The site on this YlxR domain-containing protein from Clostridia poses a mixed chemical problem. It is rich in lysine and arginine, yet it also presents greasy methionines and strand backbone that needs hydrogen-bond partners. The binder here is a nanobody (VHH), taken through a ranked series of variants, each compared with the best so far, which I call the parent sequence. All structures are computed, and every verdict on binding is a prediction from the modelled interface, not a measurement.

Target sequence: MKAKKVPMRMCLGCQEMKPKKELLRIVKKAHSDDVQVDLTGKISGRGCYVCRNIDCLEKALKSKRIEKALECPLPENLVDIIRKEVVNEQ

Starting nanobody: QVQLVETGGGLVQPGGSLRLSCTASGFTLGSYGMNWVRQAPGKGLEWLSGISSSDGTTYYADSVKGRFTISRDNAKNTLYLQMNSLQPDDTAVYFCARVKGPLEIGSVDYWGQGTQVTVSS

Here is the predicted structure of the unmutated complex.
Amino acid sequence: MKAKKVPMRMCLGCQEMKPKKELLRIVKKAHSDDVQVDLTGKISGRGCYVCRNIDCLEKALKSKRIEKALECPLPENLVDIIRKEVVNEQ
Amino acid sequence: QVQLVETGGGLVQPGGSLRLSCTASGFTLGSYGMNWVRQAPGKGLEWLSGISSSDGTTYYADSVKGRFTISRDNAKNTLYLQMNSLQPDDTAVYFCARVKGPLEIGSVDYWGQGTQVTVSS
């Protein structure tokens, strides 16, 4: 039987697998300490995903899963920027 | 052309064990990260475990840590999930899945048809 080709990603908040299109990507840019929400899906770097809601972002932050996934620390000013972007994309 | 075939599901009593197998064809299993994912009746897809292509590091969801073990046999192009201490809420369809790349945690692009595991007294 042929494998299904459905791009799925785990939300780091709720830890459910969801279609990539339903999630927000957070990326640590290649060759940089810069971390941002990637609205295009095309920013090069190490990425992770959360549902498009603040509850999942807060769970992922509290559990340190985003820092672990990106292999970099997230200072609070950067976290605040990410929170604003997630709220805007709900 | 890419195929992932899960086997080894079945009916088991609470506290029992099962070993799931996932045979890959159309690609070299050891060149990709691999995941196990399950879907219980009426529920979403729950990520369970992964194994990295680079160094074979294994990862587990909290719900299965200590009870489930992911492994692979690259010579047989086969991924395994050893499941111990099974309980009724482990009842689900279990899928193996291929991870797209090392830079995106939990990323899956291909997955199989699944194998049913039923835990019931």
């Amino acid at each position: 039987m042929k494998a299904k080709k459905v791009p799925m990603r785990m939300c780091l908040g709720c830890q459910e697998m969801k279609p990539k299109k339903e999630l927000l990507r957070i990326v640590k840019k290649a060759h940089s300490d810069d971390v941002q929400v990637d609205l295009t899906g095309k920013i090069s770097g190490r990425g992770c995903y959360v549902c498009r809601n603040i509850d999942c972002l807060e769970k992922a932050l509290k559990s340190k899963r985003i820092e672990k996934a990106l292999e970099c620390p997230l200072p609070e000013n950067l976290v605040d920027i990410i929170r604003k972007e997630v709220v805007n994309e709900q | 052309q890419v195929q992932l075939v899960e086997t080894g599901g079945g009916l088991v009593q609470p506290g029992g064990s099962l070993r799931l197998s996932c045979t890959a064809s159309g690609f070299t299993l050891g060149s990709y990260g691999m995941n196990w994912v399950r879907q219980a009746p009426g529920k979403g897809l729950e990520w369970l475990s992964g194994i990295s292509s680079s160094d074979g590091t294994t990862y587990y969801a909290d719900s299965v840590k200590g009870r489930f073990t992911i492994s692979r046999d690259n010579a047989k192009n086969t991924l395994y999930l050893q499941m111990n201490s099974l309980q009724p809420d482990d009842t689900a369809v279990y899928f193996c899945a291929r991870v797209k790349g090392p830079l995106e945690i939990g990323s899956v692009d291909y997955w199989g048809q699944g194998t049913q595991v039923t835990v019931s007294s």

Numbering is sequential along each chain, with no antibody scheme applied. In the starting model, binder residues from G106 in CDR3 to W111 in the framework make backbone hydrogen bonds along the target stretch from K4 to M10. Nearby, framework residues V37, L45 and W47 gather around target M17.

Step 1 is V108W in CDR3, and it is predicted to impair binding. The valine pairs its backbone with target M8, makes a backbone hydrogen bond to target R9, and rests against target M8 and M17. With tryptophan, the nanobody cannot be placed reliably. An indole often suits methionine, so the likely trouble is its bulk.

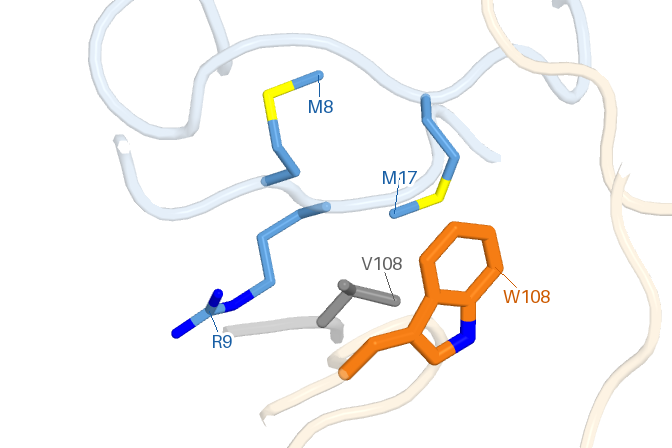
V108W beside target M8, R9 and M17, with the old side chain gray, the new one orange and target residues blue. The close-ups each come from a single predicted structure, whose polar contacts are dashed; the discussion ignores those that don't recur across predictions.

In step 2, the CDR3 mutation Y110W leaves predicted binding about unchanged. The tyrosine lies against target A3 and K5, whereas the tryptophan finds no lasting partner, and binder V2, Q3 and L4 lose contacts with target M1 and A3. Gains elsewhere may compensate: binder W47 pairs its backbone with target Q15, and binder W111 reaches target M8.

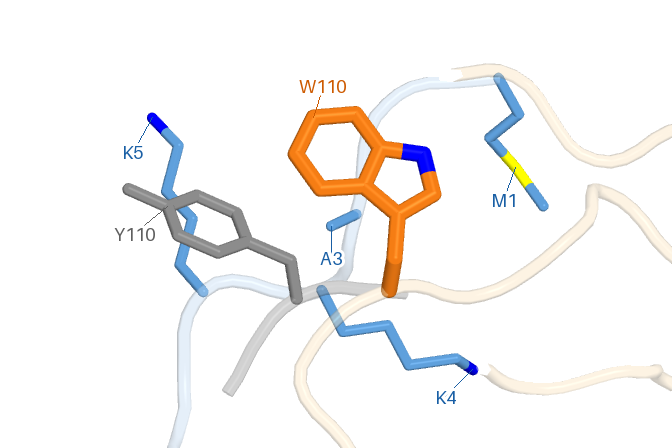
Y110W with target M1, A3, K4 and K5.

Step 3 puts an acid at the same position, Y110E, and the predicted effect is neutral. The ring's packing gives way to a salt bridge with target K5, a natural match for glutamate. Binder E104 and W111 add packing on target G47 and M8, respectively, but the same N-terminal contacts disappear. The trade looks even, and tyrosine stays.

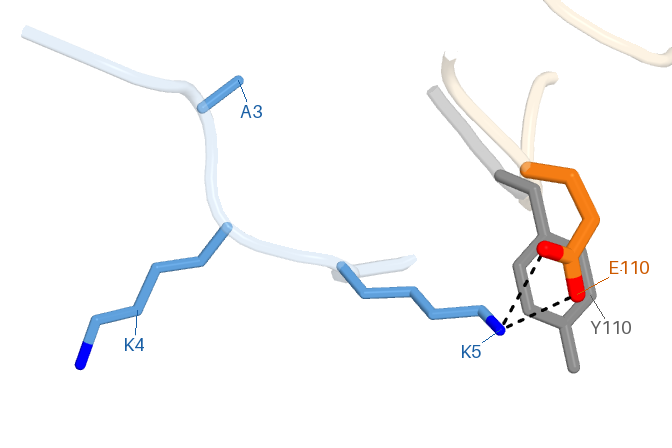
Y110E with target A3, K4 and K5.

Step 4, S107H in CDR3, roughly matches the parent sequence in silico. Serine simply leans on target R9, while histidine also hydrogen-bonds to that arginine and meets target Y49. However, binder E104 loses its salt bridge to R9, so one interaction may just be replacing another. Serine is retained.

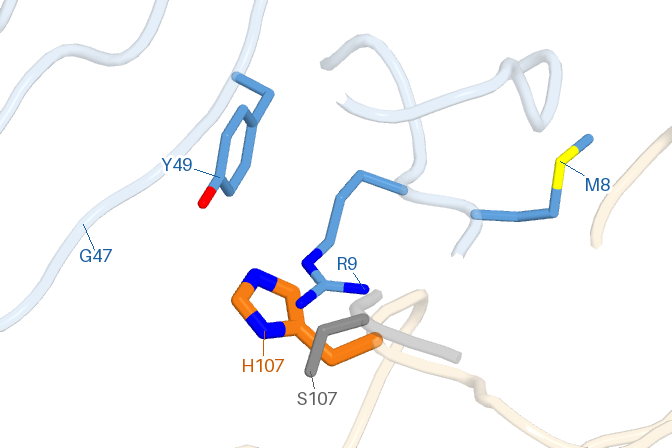
S107H with target M8, R9, G47 and Y49.

With V108Q in step 5, predicted binding is reduced. In place of valine's fit against target M8 and M17, there is no dependable model of the complex. Glutamine is longer and polar, and its amide would probably find little to bond with between methionines.

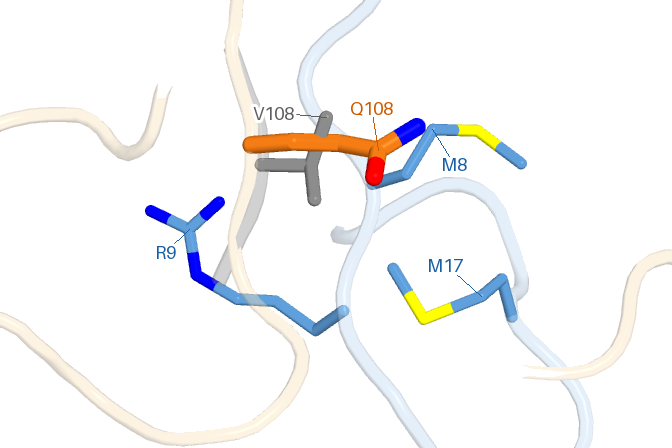
V108Q with target M8, R9 and M17.

Step 6 is Y110D, which makes no appreciable difference to predicted binding. Aspartate gives up the ring's contacts with target A3 and K5 and, perhaps because it is shorter than glutamate, forms no steady salt bridge. The binder's N-terminal contacts drop away again, while its W111 now rests on K5. The parent sequence is still the starting one.

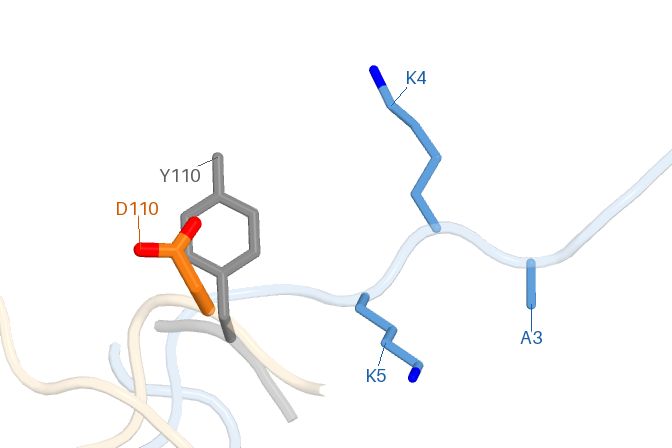
Y110D with target A3, K4 and K5.

In step 7, V108M underperforms in silico. Methionine is hydrophobic and flexible, seemingly a fair substitute for valine against target M8 and M17, but no trustworthy bound arrangement emerges. This suggests that shape matters here as well as greasiness.

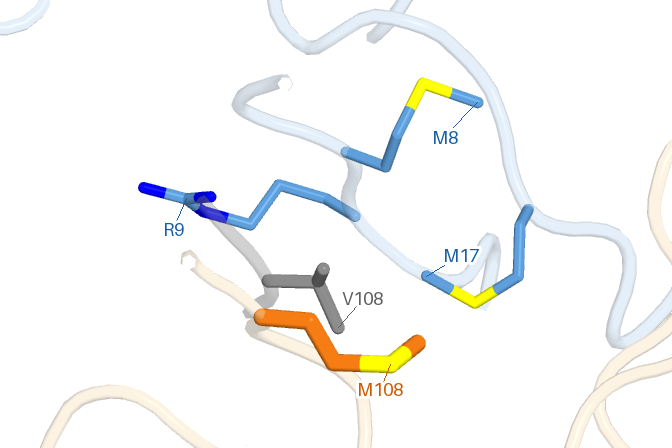
V108M with target M8, R9 and M17.

For V108E, step 8, the predicted effect is negative. Although target R9 is close, valine's side chain faces target methionines, where a carboxylate would be costly to strip of water. That remains an inference, since the variant's placement is too uncertain to read contacts from.

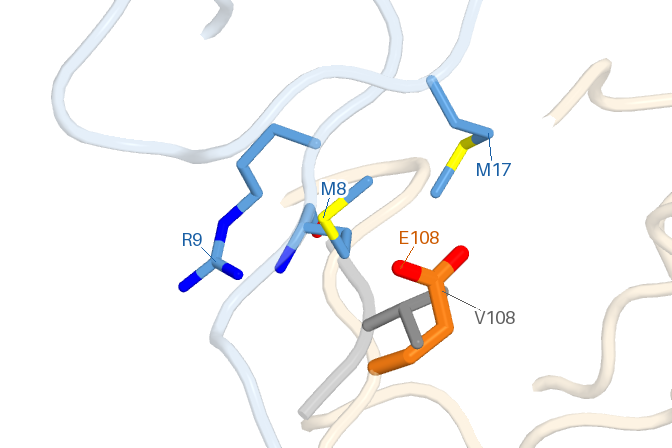
V108E with target M8, R9 and M17.

Step 9 reverses a charge in CDR3 with K100D, and it is predicted to improve binding. The lysine sits near target R9 and K20, both also positive. Aspartate only grazes target K5, so relief of repulsion is a likelier explanation than any direct bond. Binder W111 also trades packing on target K4 for target M8 and hydrogen-bonds to the backbone of target V6, while binder E104 loses its bridge to R9. K100D enters the parent sequence.

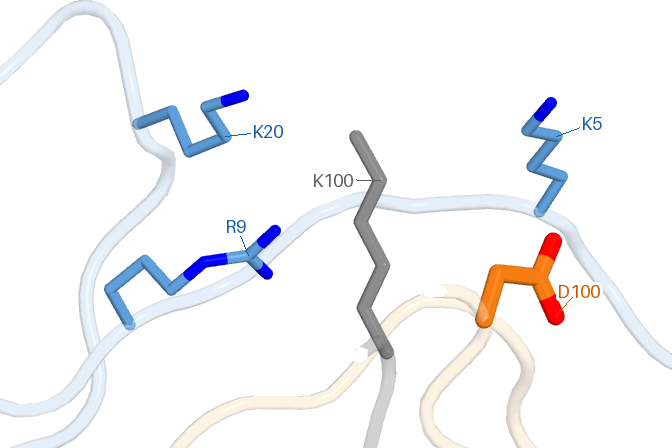
K100D with target K5, R9 and K20.

Step 10, I105R in CDR3, reduces predicted binding. In the current parent sequence the isoleucine only brushes target M10, and arginine does the same, so the contacts do not explain the result. Extra positive charge may be unwelcome beside so basic a surface.

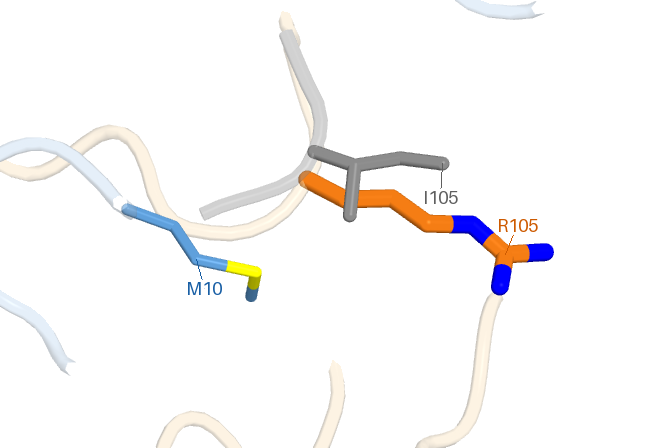
I105R with target M10.

In step 11, the CDR3 mutation D109Q is predicted to impair binding severely. The aspartate pairs its backbone with target V6 and, in this parent sequence, forms a salt bridge with target R9. The glutamine variant has no convincing docked position. Removing the charge and lengthening the side chain may unsettle this part of the strand pairing.

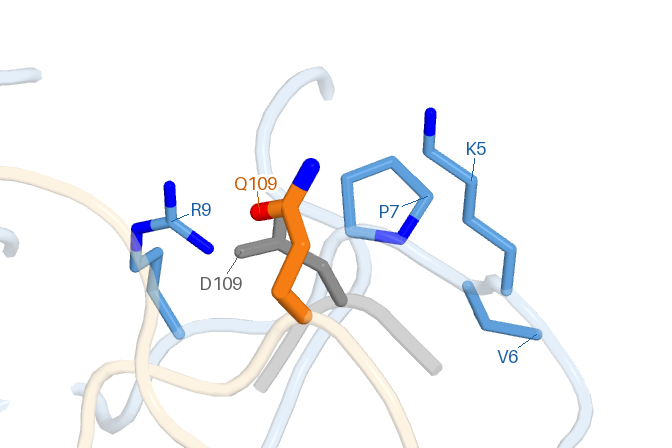
D109Q with target K5, V6, P7 and R9.

Step 12 is I105W, and the predicted effect is negative. Tryptophan makes fuller contact with target M10 than isoleucine does, and binder V108 gains packing on target M8, neither of which accounts for a loss. Since arginine also fares worse here, the position may simply prefer a smaller side chain.

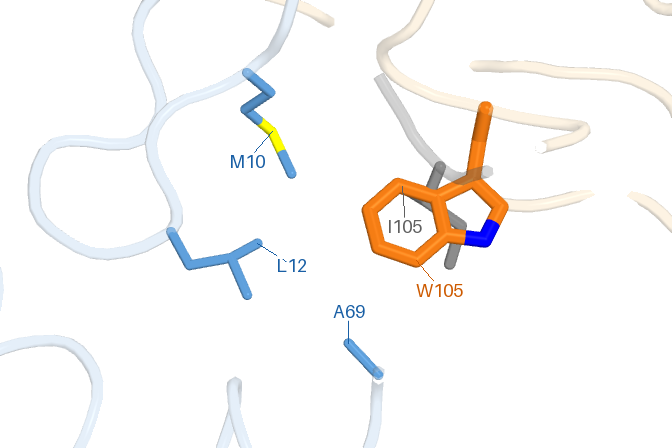
I105W with target M10, L12 and A69.

With D109F in step 13, predicted binding is sharply reduced. Phenylalanine cannot replace the salt bridge to target R9, and the model is too uncertain to say whether the backbone bond to target V6 survives. A polar and an aromatic replacement both cost heavily, which points to aspartate's charge, its small size, or both.

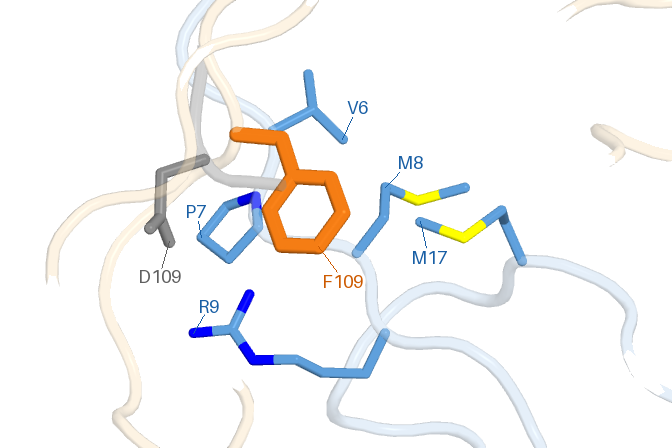
D109F laid onto the earlier design's pose, with target V6, P7, M8, R9 and M17.

Step 14 moves to CDR1 with L29F, which outperforms the parent sequence by a wide margin in silico. Neither leucine nor phenylalanine holds any consistent contact with the target. Elsewhere, binder L45 gains packing on target M8, binder W47 pairs its backbone with target Q15, and the salt bridge to target R9 passes from binder D109 to D100. Phenylalanine commonly tucks beneath CDR1 in antibody domains, so it may help by settling the nanobody's own fold. L29F is carried forward alongside K100D.

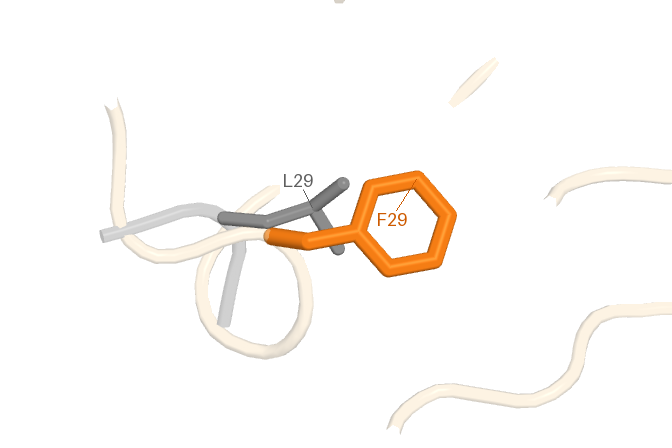
L29F, with no target residue close enough to be drawn.

Step 15, G106T in CDR3, is predicted to impair binding. Glycine's backbone hydrogen bond with target M10 is replaced by simple packing against that residue. Binder W47 loses its bond to target Q15, and binder V2 and W111 lose packing on target A3 and M17, respectively. A branched side chain plausibly prevents the close backbone approach that glycine allows.

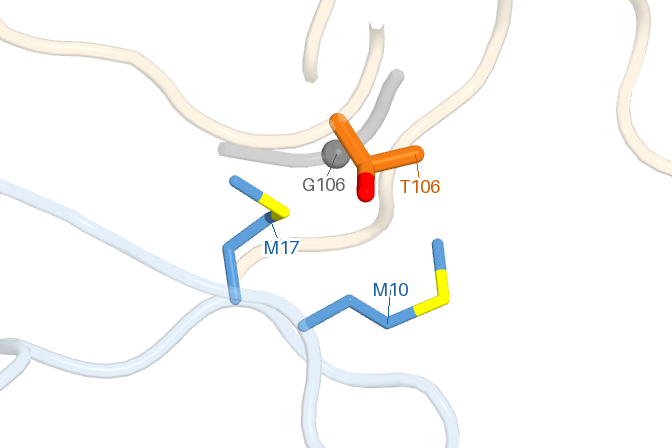
G106T with target M10 and M17.

Step 16 replaces another CDR3 glycine, G101N, and the predicted effect is positive. This glycine has no regular target partner, and asparagine only skims target R9. Its neighbours gain more: binder D100 now packs against R9, and binder L103 lies on target R46 and pairs its backbone with target G47, although binder V108 loses packing on target M8. Asparagine may favor a useful loop shape by limiting flexibility. G101N joins the parent sequence.

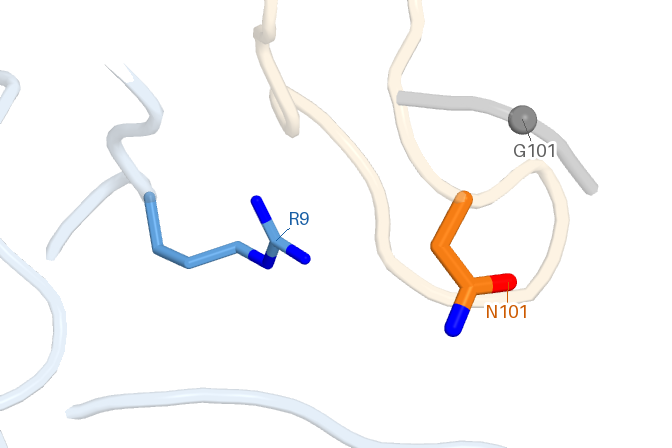
G101N with target R9, the old binder laid onto the new pose.

Step 17 applies Y110D to this updated parent sequence, and predicted binding is greatly reduced. Tyrosine's packing on target A3 and K5 vanishes, aspartate holds nothing in its place, and the nanobody shifts on the target. Binder N101 and L103 pick up contacts around target G45 and R46, but binder Q1, V2 and Q3 lose contacts with the target's N-terminus. The same mutation is neutral in step 6, so tolerance in one background need not carry over to another.

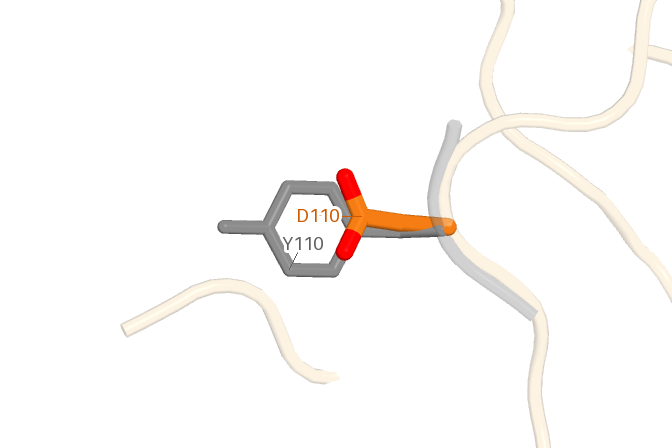
Y110D with the old binder laid onto the new pose and no target residue near enough to be drawn.

In step 18, V108I underperforms the parent sequence in silico. Isoleucine keeps the backbone bond to target M8 and the contact with target M17, and adds packing on M8. Meanwhile binder L45 and W111 both lose their hold on M8, and W111 loses its hydrogen bond to target V6. Even one extra carbon appears to crowd the neighbours, consistent with the other, larger replacements here.

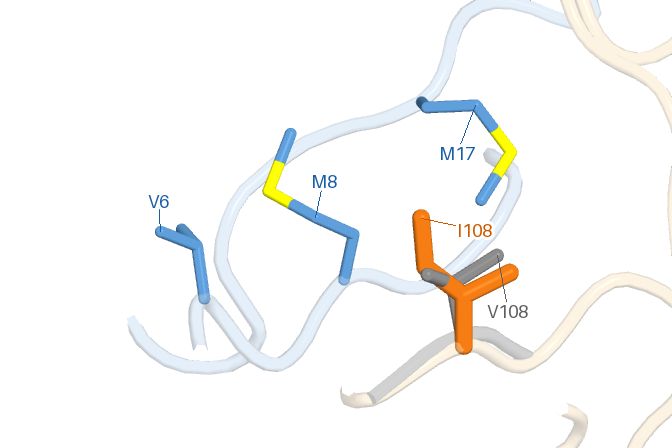
V108I with target V6, M8 and M17.

Step 19 is L103R in CDR3, and predicted binding is essentially unchanged. Arginine, like leucine, lies along target R46 and pairs its backbone with target G47. Its aliphatic stem can presumably stand in for leucine while the charged tip stays in water. Leucine is kept.

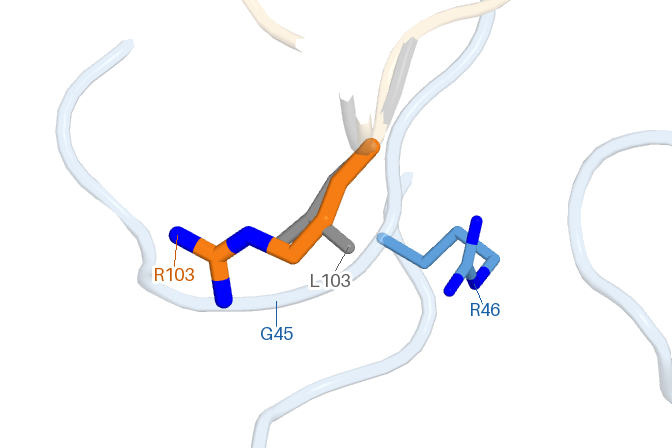
L103R with target G45 and R46.

The best design overall carries L29F, K100D and G101N. It far outperforms the starting nanobody in silico, and its interface is modelled with confidence.

Final nanobody: QVQLVETGGGLVQPGGSLRLSCTASGFTFGSYGMNWVRQAPGKGLEWLSGISSSDGTTYYADSVKGRFTISRDNAKNTLYLQMNSLQPDDTAVYFCARVDNPLEIGSVDYWGQGTQVTVSS

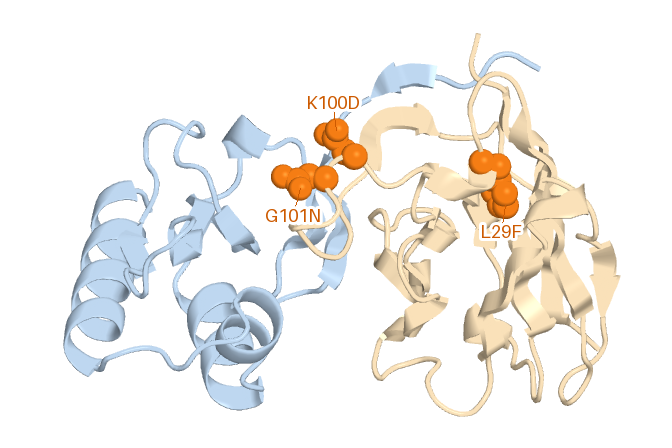
The whole final complex, with the target pale blue, the binder pale orange and the side chains that differ from the start as orange spheres.

The predictions favor a binder that lays its backbone along the target's K4 to M10 stretch, with side chains that leave this pairing undisturbed. On the binder, that means glycine at 106, valine at 108 and aspartate at 109, with V37, L45, W47 and W111 covering the target methionines. Tyrosine at 110 matters in the final background, where it rests on target A3 and K5 and seems to keep the two N-termini together.

For the basic patch, they favor acids: binder D100 pairs with target R9, and binder E104, never varied here, bridges target R9 and R25. Phenylalanine at binder position 29 and asparagine at 101 appear to help indirectly, while 103 accepts either leucine or arginine. The things to avoid on the binder are lysine at 100, large residues at 105, threonine at 106, anything bigger than valine at 108, and loss of the aspartate at 109.